# Mutational analysis of a minibinder against a putative plasmid conjugal transfer protein

The starting design is an 89-residue helical minibinder that lays its first helix along a largely hydrophobic, helical face of its target, a putative plasmid conjugal transfer protein from Desulfovibrionaceae. The target sequence may represent a single domain. All structures and binding effects described here are computed predictions rather than measurements.

Target sequence: MPSKKMHVSTYLTAEEYAEVKANADRAYLSLSRFLRLTSMGQPVKSLEYEKERMELRALKGTIGQIGGLLKQAIVQDAAPREQINHLLRKLDSCRLDIQTLIRKIGA

Starting design: DSENYEGLSREELIEALVDPVVEFYETLFELVQAVAEKNLELGAQLAKGLIENIEKVIEETKNPEMKKMLSEVLEEVIDYYEELEEALS

Predicted structure:
């Protein structure tokens, strides 16, 4: 269906424009989309956490892989020695990755 | 560390998983707490997911030490989750 969006315009001072543009860039949004979302009450704070959400998504895949390996080791009792050793190494490396993310969040 | 596991039988290696698995979930809980300090709603969502994940491992494992230790972690995460939900209400 074609868009029925209405056009609206306004004027900003150079200082206002620079601030709005910086906020939109930090949120990874076009100026137009940023203005539309924020004028509808979208919290800027929720937009600022998108980078952390991307890092959490990348970690989710690794956590899922650990879950599968753990299930094979615990439930199926069919995992060979080498697979259990791999799981032990994976648990350690993933824990270190999580600790790195914790430091980034707290910074 | 691979040297620490050399000479262990398969059953002994499975027993050796207890501490690393518990440490892994404790570290995930720390992550949940760090997230919740910045974004209460996201922290609560992650806490709920962590509870479900730990509950599944407790149900599936036949290792009584893993059940016991993960149950202690689970209790802490549940208590924390209830605090987050109260703060959101």
């Amino acid at each position: 269906m074609p868009s029925k969006k209405m056009h609206v315009s306004t004027y900003l001072t150079a200082e206002e424009y620079a601030e709005v543009k910086a906020n939109a860039d930090r949120a990874y949004l076009s100026l137009s989309r940023f203005l539309r979302l924020t004028s509808m009450g979208q919290p800027v704070k929720s937009l600022e956490y998108e980078k952390e959400r991307m890092e959490l998504r990348a970690l989710k895949g690794t956590i899922g892989q650990i879950g599968g390996l753990l299930k094979q080791a615990i439930v199926q009792d069919a995992a060979p020695r080498e697979q259990i050793n791999h799981l032990l190494r994976k648990l350690d490396s993933c824990r270190l990755d999580i600790q790195t993310l914790i430091r980034k969040i707290g910074a | 560390d691979s040297e620490n596991y050399e000479g262990l039988s398969r059953e002994e290696l499975i027993e050796a998983l207890v501490d690393p698995v518990v440490e892994f979930y404790e570290t995930l809980f720390e992550l949940v707490q760090a997230v919740a300090e910045k974004n209460l709603e996201l922290g609560a969502q992650l806490a709920k997911g962590l509870i479900e994940n730990i509950e599944k491992v407790i149900e599936e494992t036949k290792n009584p030490e893993m059940k016991k230790m993960l149950s202690e972690v689970l209790e802490e995460v549940i208590d924390y989750y209830e605090e987050l939900e109260e703060a959101l209400s």

Along binder helix 1, L13, I14, L17 and P20 cover the region around target I84 and L88, while V21 meets target L70. Binder F24 sits among target I63, I66, L91, C94 and I98, and binder T27, L28 and L31 continue the interface toward target I102. At one end, binder L8 and R10 form hydrogen bonds with target R81 and A79, respectively. At the other, binder K38, N39 and L42 lie against the patch containing target Y49 and R53.

## Step 1. P20T

P20T is predicted to bind better than the starting design. Threonine keeps the proline's contact with target L88 and also reaches L91. Elsewhere, binder Y5 gains a hydrogen bond to target D92 and binder E23 a salt bridge to target R95, although binder I14 loosens from target I84. Removing a proline may let helix 1 settle more favorably. This variant becomes the working design.

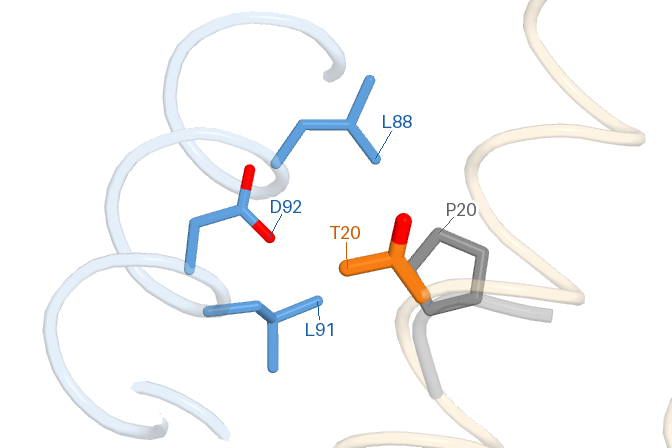
P20T near target L88, L91 and D92, with the old side chain in gray, the new one in orange and target residues in blue. These views use one predicted model apiece and draw its polar contacts as dashes; the text counts only contacts that most of the models share.

## Step 2. V21A

V21A gives a predicted loss relative to the working design. Alanine still meets target L70 from helix 1, and binder L17 now touches that leucine too. The smaller side chain probably fills this hydrophobic space less completely, and valine is retained.

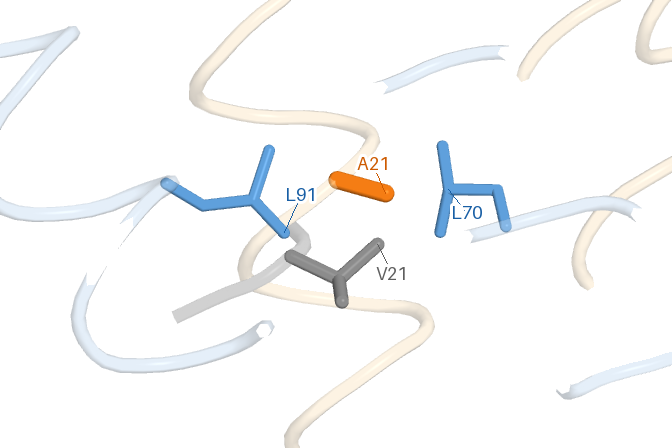
V21A beside target L70 and L91.

## Step 3. K38I

K38I is predicted to be tolerated, with essentially no change in affinity. The lysine, at the end of helix 1, contacts target I105 and makes a backbone hydrogen bond with Y49. The isoleucine instead meets target R81, at the opposite end of the site, because the binder adopts a different pose. The tie therefore says little about isoleucine in the original arrangement, and K38 stays.

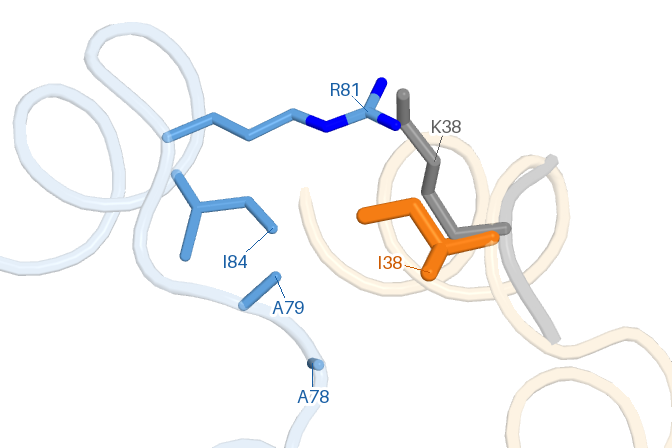
K38I near target A79, R81 and I84, with the old binder superimposed on the new pose.

## Step 4. E23H, Y25M and T61I

Together, E23H, Y25M and T61I produce a large predicted loss. Histidine only grazes target R95, where glutamate made a salt bridge. Methionine gives up the tyrosine's marginal contact with target L70, and binder loop residue 61 shifts from target I74 to L70. The missing charge pair is a plausible cause, but it is not isolated here. None of these mutations is kept.

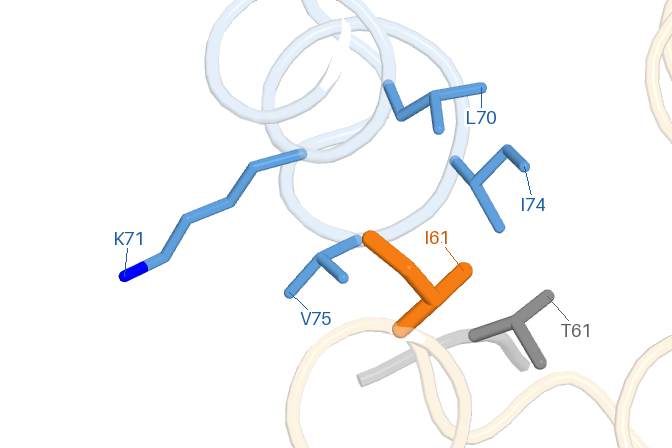
T61I among target L70, K71, I74 and V75.

## Step 5. L13N

L13N is predicted to be severely damaging and is discarded. In the working design, this helix 1 leucine rests against target R81 and I84, whereas the asparagine variant cannot be placed reliably on the target. A short polar amide is probably a poor partner for isoleucine and the aliphatic stem of arginine.

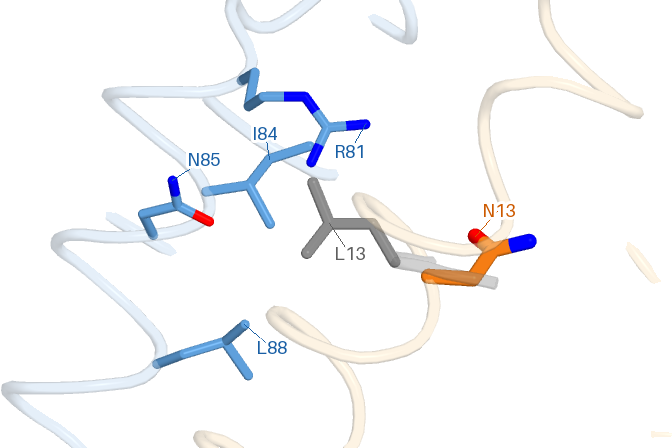
L13N overlaid on the earlier pose, near target R81, I84 and L88.

## Step 6. L42E

With L42E, predicted affinity is higher. The leucine, in helix 2, only brushes target R53 and L56. Glutamate lies against target R53, forms a salt bridge with it and makes a hydrogen bond to Y49. An acid appears to suit this polar edge of the site better than a loosely engaged hydrocarbon does. L42E joins P20T in the working design.

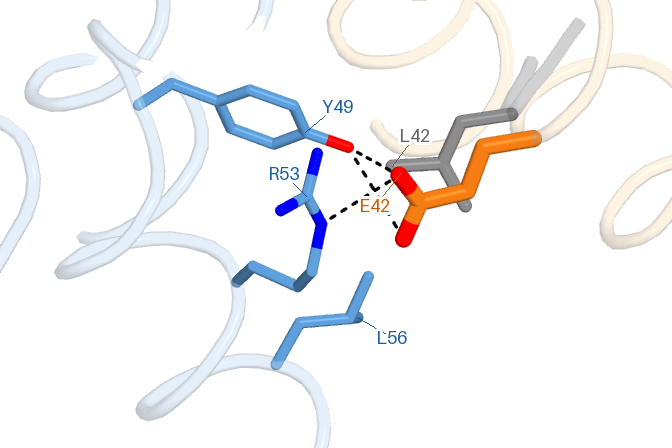
L42E with target Y49, R53 and L56.

## Step 7. L8Q, N39I and E42V

The variant carrying L8Q, N39I and E42V is predicted to bind far worse and is dropped. Beforehand, binder L8 has a backbone hydrogen bond with target R81, and binder N39 skims target Y49 and R53. Valine cannot preserve the salt bridge of binder E42, but without a dependable model of the new complex, the loss cannot be assigned to any one change.

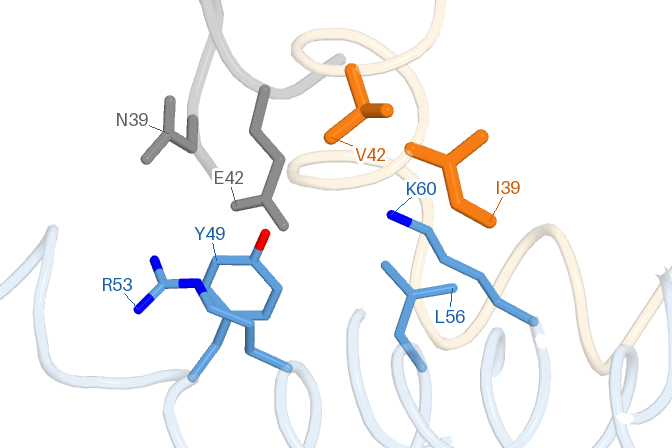
E42V and N39I overlaid on the earlier pose, near target Y49, R53 and L56.

## Step 8. R10A, E42R and E60M

Predicted affinity is much lower with R10A, E42R and E60M, and no well-defined binding mode emerges. Alanine lacks the side chain that hydrogen-bonds to the backbone of target A79. Arginine would put a positive charge beside target R53, and methionine removes an acid next to target K71. Any of these could contribute, and all are set aside.

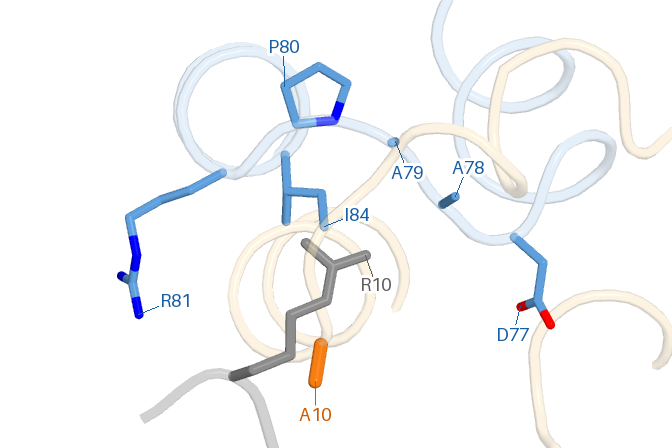
R10A overlaid on the earlier pose, near target D77, A79, P80 and R81.

## Step 9. T20A, E42K and E60G

Combining T20A, E42K and E60G causes a large predicted loss and leaves the binder's placement uncertain. Alanine offers less surface to target L88 and L91, and lysine reverses the charge facing target R53. Glycine removes the side chain beside target K71 and may also weaken helix 2. These effects cannot be separated, and the working design stands.

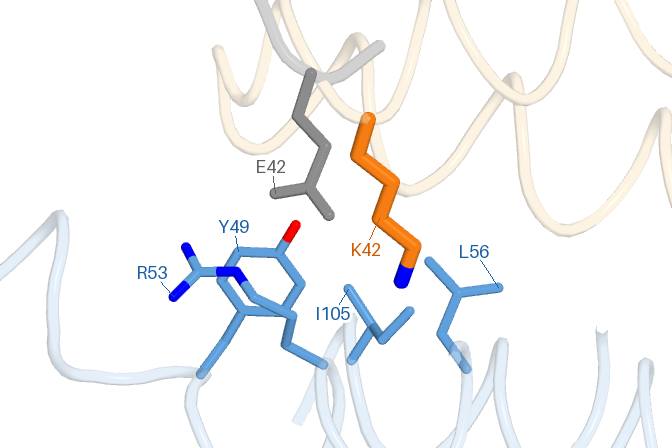
E42K overlaid on the earlier pose, near target Y49, R53 and L56.

## Step 10. I14Q

I14Q leaves predicted affinity about the same. Either side chain makes only glancing contact with target I84, although binder L17 loses its own contact with that residue in the variant. This helix 1 position seems peripheral enough to accept a polar group. The mutation is not adopted at this step.

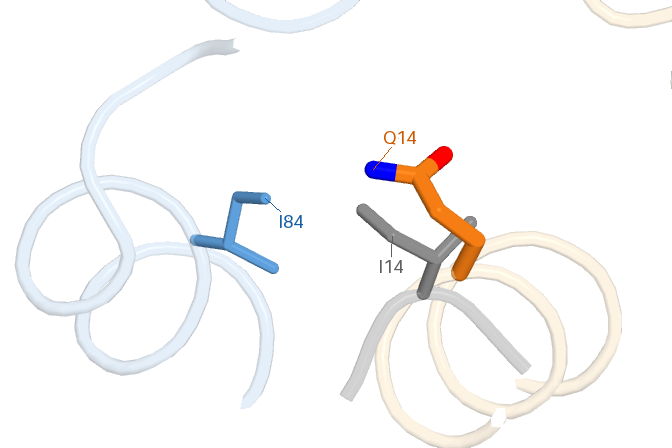
I14Q beside target I84.

## Step 11. L8V, K56R and E60Q

L8V, K56R and E60Q are jointly predicted to be very damaging and are not retained. In the working design, binder L8 makes a backbone hydrogen bond with target R81, while binder K56 and E60 lie by target K71. Neutralizing the acid while keeping a positive charge nearby could be unfavorable, as could a branched valine in the loop. The variant yields no trustworthy pose with which to test either idea.

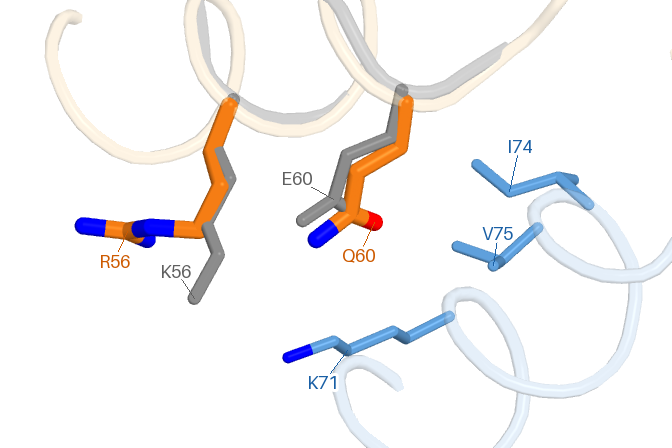
E60Q and K56R overlaid on the earlier pose, near target K71, I74 and V75.

## Step 12. V21Y

V21Y is predicted to bind worse. Tyrosine extends beyond target L70 to reach I66 and L91, but neighboring contacts rearrange and binder T61 leaves target I74. Since alanine also gives a predicted loss, this position appears to prefer a medium-sized hydrophobic residue, even when a larger one touches more of the target. Valine again stays.

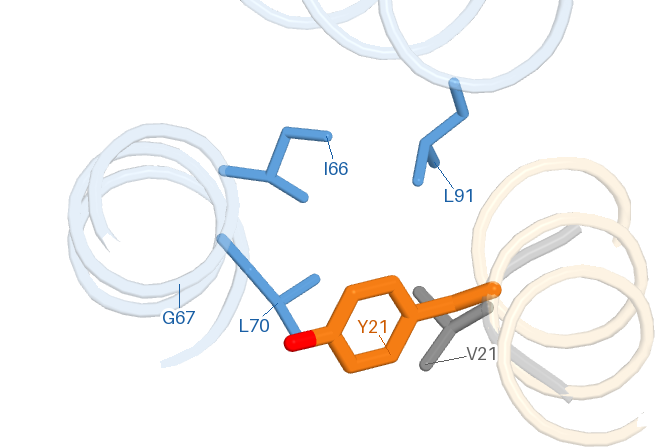
V21Y near target I66, L70 and L91, with the old binder superimposed on the new pose.

## Step 13. L17I, L28R and K38L

A large predicted loss follows L17I, L28R and K38L, along with a different pose. Binder residue 17 moves from target I84, L87 and L88 to L56, L101 and I105, while binder residue 38 travels the opposite way. Binder L28 had covered target I63 and I98, but the arginine lies against target L91, near the like-charged R95. A charge in the hydrophobic face may disfavor the original arrangement, though L28R is not tested alone. The set is rejected.

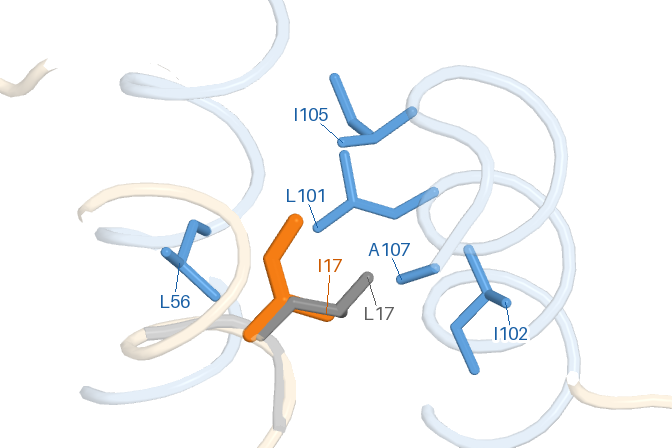
L17I near target L56, L101 and I105, with the old binder superimposed on the new pose.

## Step 14. R10I, L13Y and L28V

With R10I, L13Y and L28V, the design is predicted to bind far worse, and its position on the target is unresolved. Isoleucine cannot reproduce the arginine's hydrogen bond to target A79. Tyrosine may crowd target R81 and I84, and valine may fall short of target I63 and I98. Their individual costs are unknown, and none is carried forward.

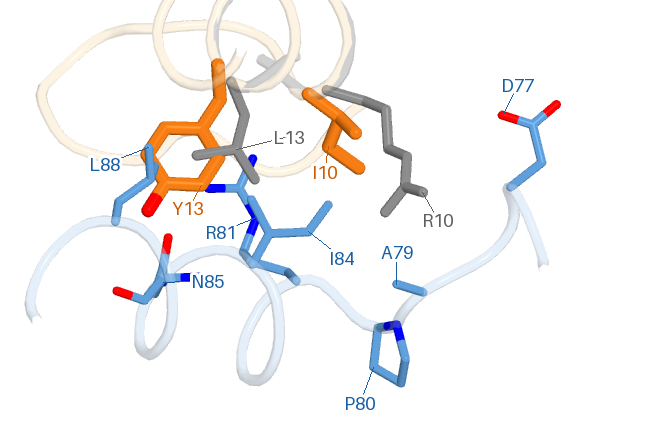
R10I and L13Y overlaid on the earlier pose, near target A79, R81 and I84.

## Step 15. L31V

L31V lowers predicted affinity. From helix 1, leucine spans target L56, I98, L101 and I102, whereas valine holds only I102. Binder V35 picks up target L56, but binder F24 loses target C94. The longer reach of leucine seems important in this hydrophobic patch, and it is retained.

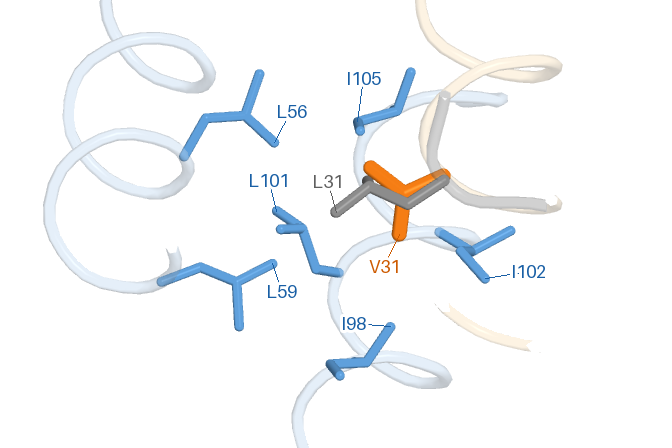
L31V among target L56, I98, L101 and I102.

## Step 16. F24D

F24D is predicted to be highly damaging. The aromatic ring nestles among target I66, L91, C94 and I98 at the center of the interface. Aspartate keeps only L91 from that group while forming a salt bridge to target R95, and binder L13 and L17 also lose hydrophobic contacts. The new charge pair apparently cannot replace the ring's nonpolar packing, so F24 stays.

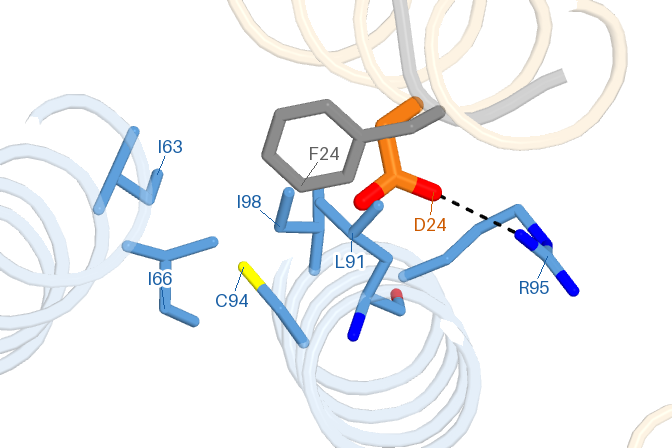
F24D among target I66, L91, C94, R95 and I98.

## Step 17. L13R

Predicted affinity falls sharply with L13R, which is discarded. Leucine's contacts with target R81 and I84 give way to a complex that cannot be modelled with confidence. Repulsion from target R81 may contribute, but neutral asparagine also fares very poorly here. The simpler inference is that both mutations remove a well-fitting hydrophobic side chain.

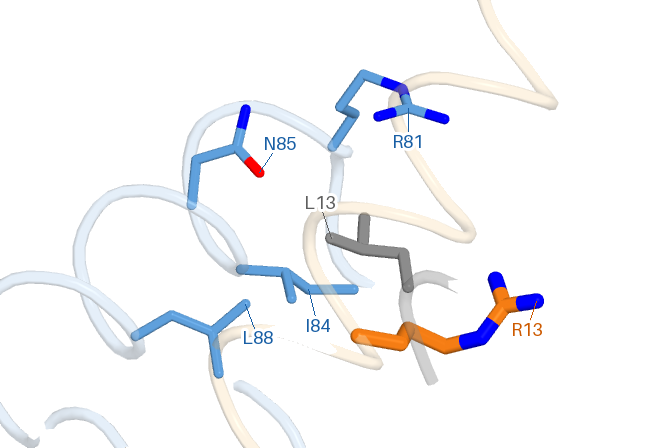
L13R overlaid on the earlier pose, near target R81, I84 and L88.

## Step 18. D1S, I14Q and Y25K

D1S, I14Q and Y25K together bring a predicted gain, and all enter the working design. Binder residue 1 has no persistent target contact before or after, residue 14 still grazes target I84, and residue 25 gives up its contact with target L70. Elsewhere, binder F24 gains target R95, binder E60 replaces M66 against target I74, and binder L17 loses target I84. I14Q alone was neutral, which suggests a role for the other mutations or the combination. The contacts do not clearly explain the gain.

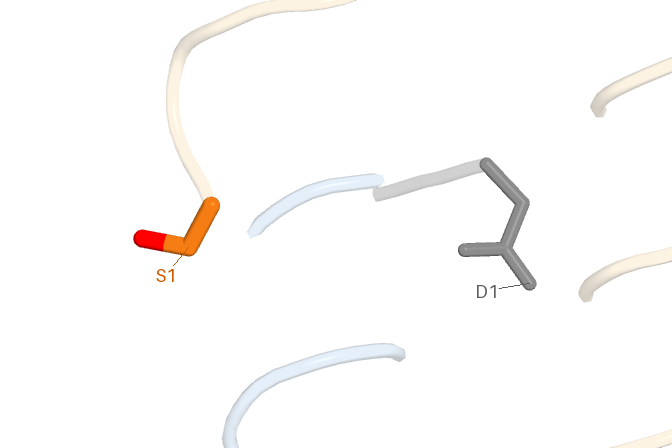
D1S with the old binder superimposed on the new pose and no target residue close enough to draw.

## Step 19. E6K, R10K and E42I

The combination of E6K, R10K and E42I is predicted to bind far worse, and no reliable complex results. Binder E6 and E42 had formed salt bridges with target R89 and R53, which neither replacement can sustain. Lysine may also miss the hydrogen bond from binder R10 to target A79. Weakening polar contacts at both ends is a plausible explanation, and the working design is unchanged.

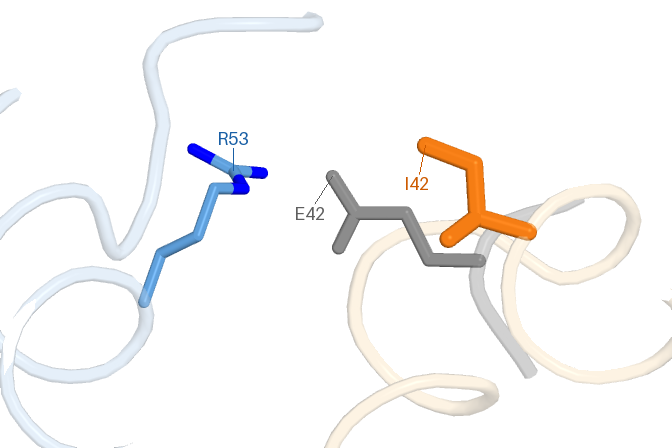
E42I overlaid on the earlier pose, beside target R53.

## The final design and what the target favors

The best design comes from step 18 and carries D1S, I14Q, P20T, Y25K and L42E. It is predicted to bind far better than the starting design, with a confidently modelled interface.

Final design: SSENYEGLSREELQEALVDTVVEFKETLFELVQAVAEKNLEEGAQLAKGLIENIEKVIEETKNPEMKKMLSEVLEEVIDYYEELEEALS

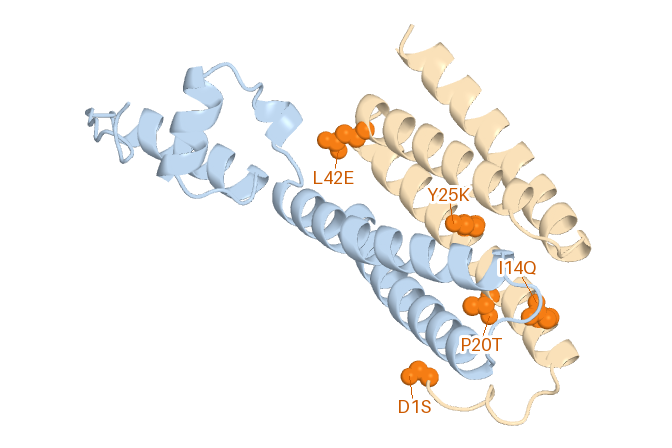
The final complex, with the target in pale blue, the binder in pale orange and side chains that differ from the start as orange spheres.

The predictions favor a binder helix with a continuous, closely fitted hydrophobic face. Single mutations support leucine at binder position 13 against target R81 and I84, valine at 21 against target L70, phenylalanine at 24 among target I66, L91, C94 and I98, and leucine at 31 reaching target L101 and I102. Threonine is preferred to proline at binder position 20. Binder L17 and L28 complete this face, although neither is varied alone.

Around that core, the predictions favor complementary polar groups, most clearly glutamate at binder position 42 opposite target R53. The final model also pairs binder E6, E23, E60 and K62 with target R89, R95, K71 and D77, respectively, and binder R10 with the backbone of target A79. The separate value of these contacts is untested.

On the binder, the predictions argue against polar or charged residues at 13, an acid at 24, a shorter side chain at 31, and a much smaller or larger one at 21. Less conclusively, they also disfavor removing the acids that face the target's basic rim. Binder positions 1, 14 and 25 contribute little direct contact in the final model and appear to accept polar side chains.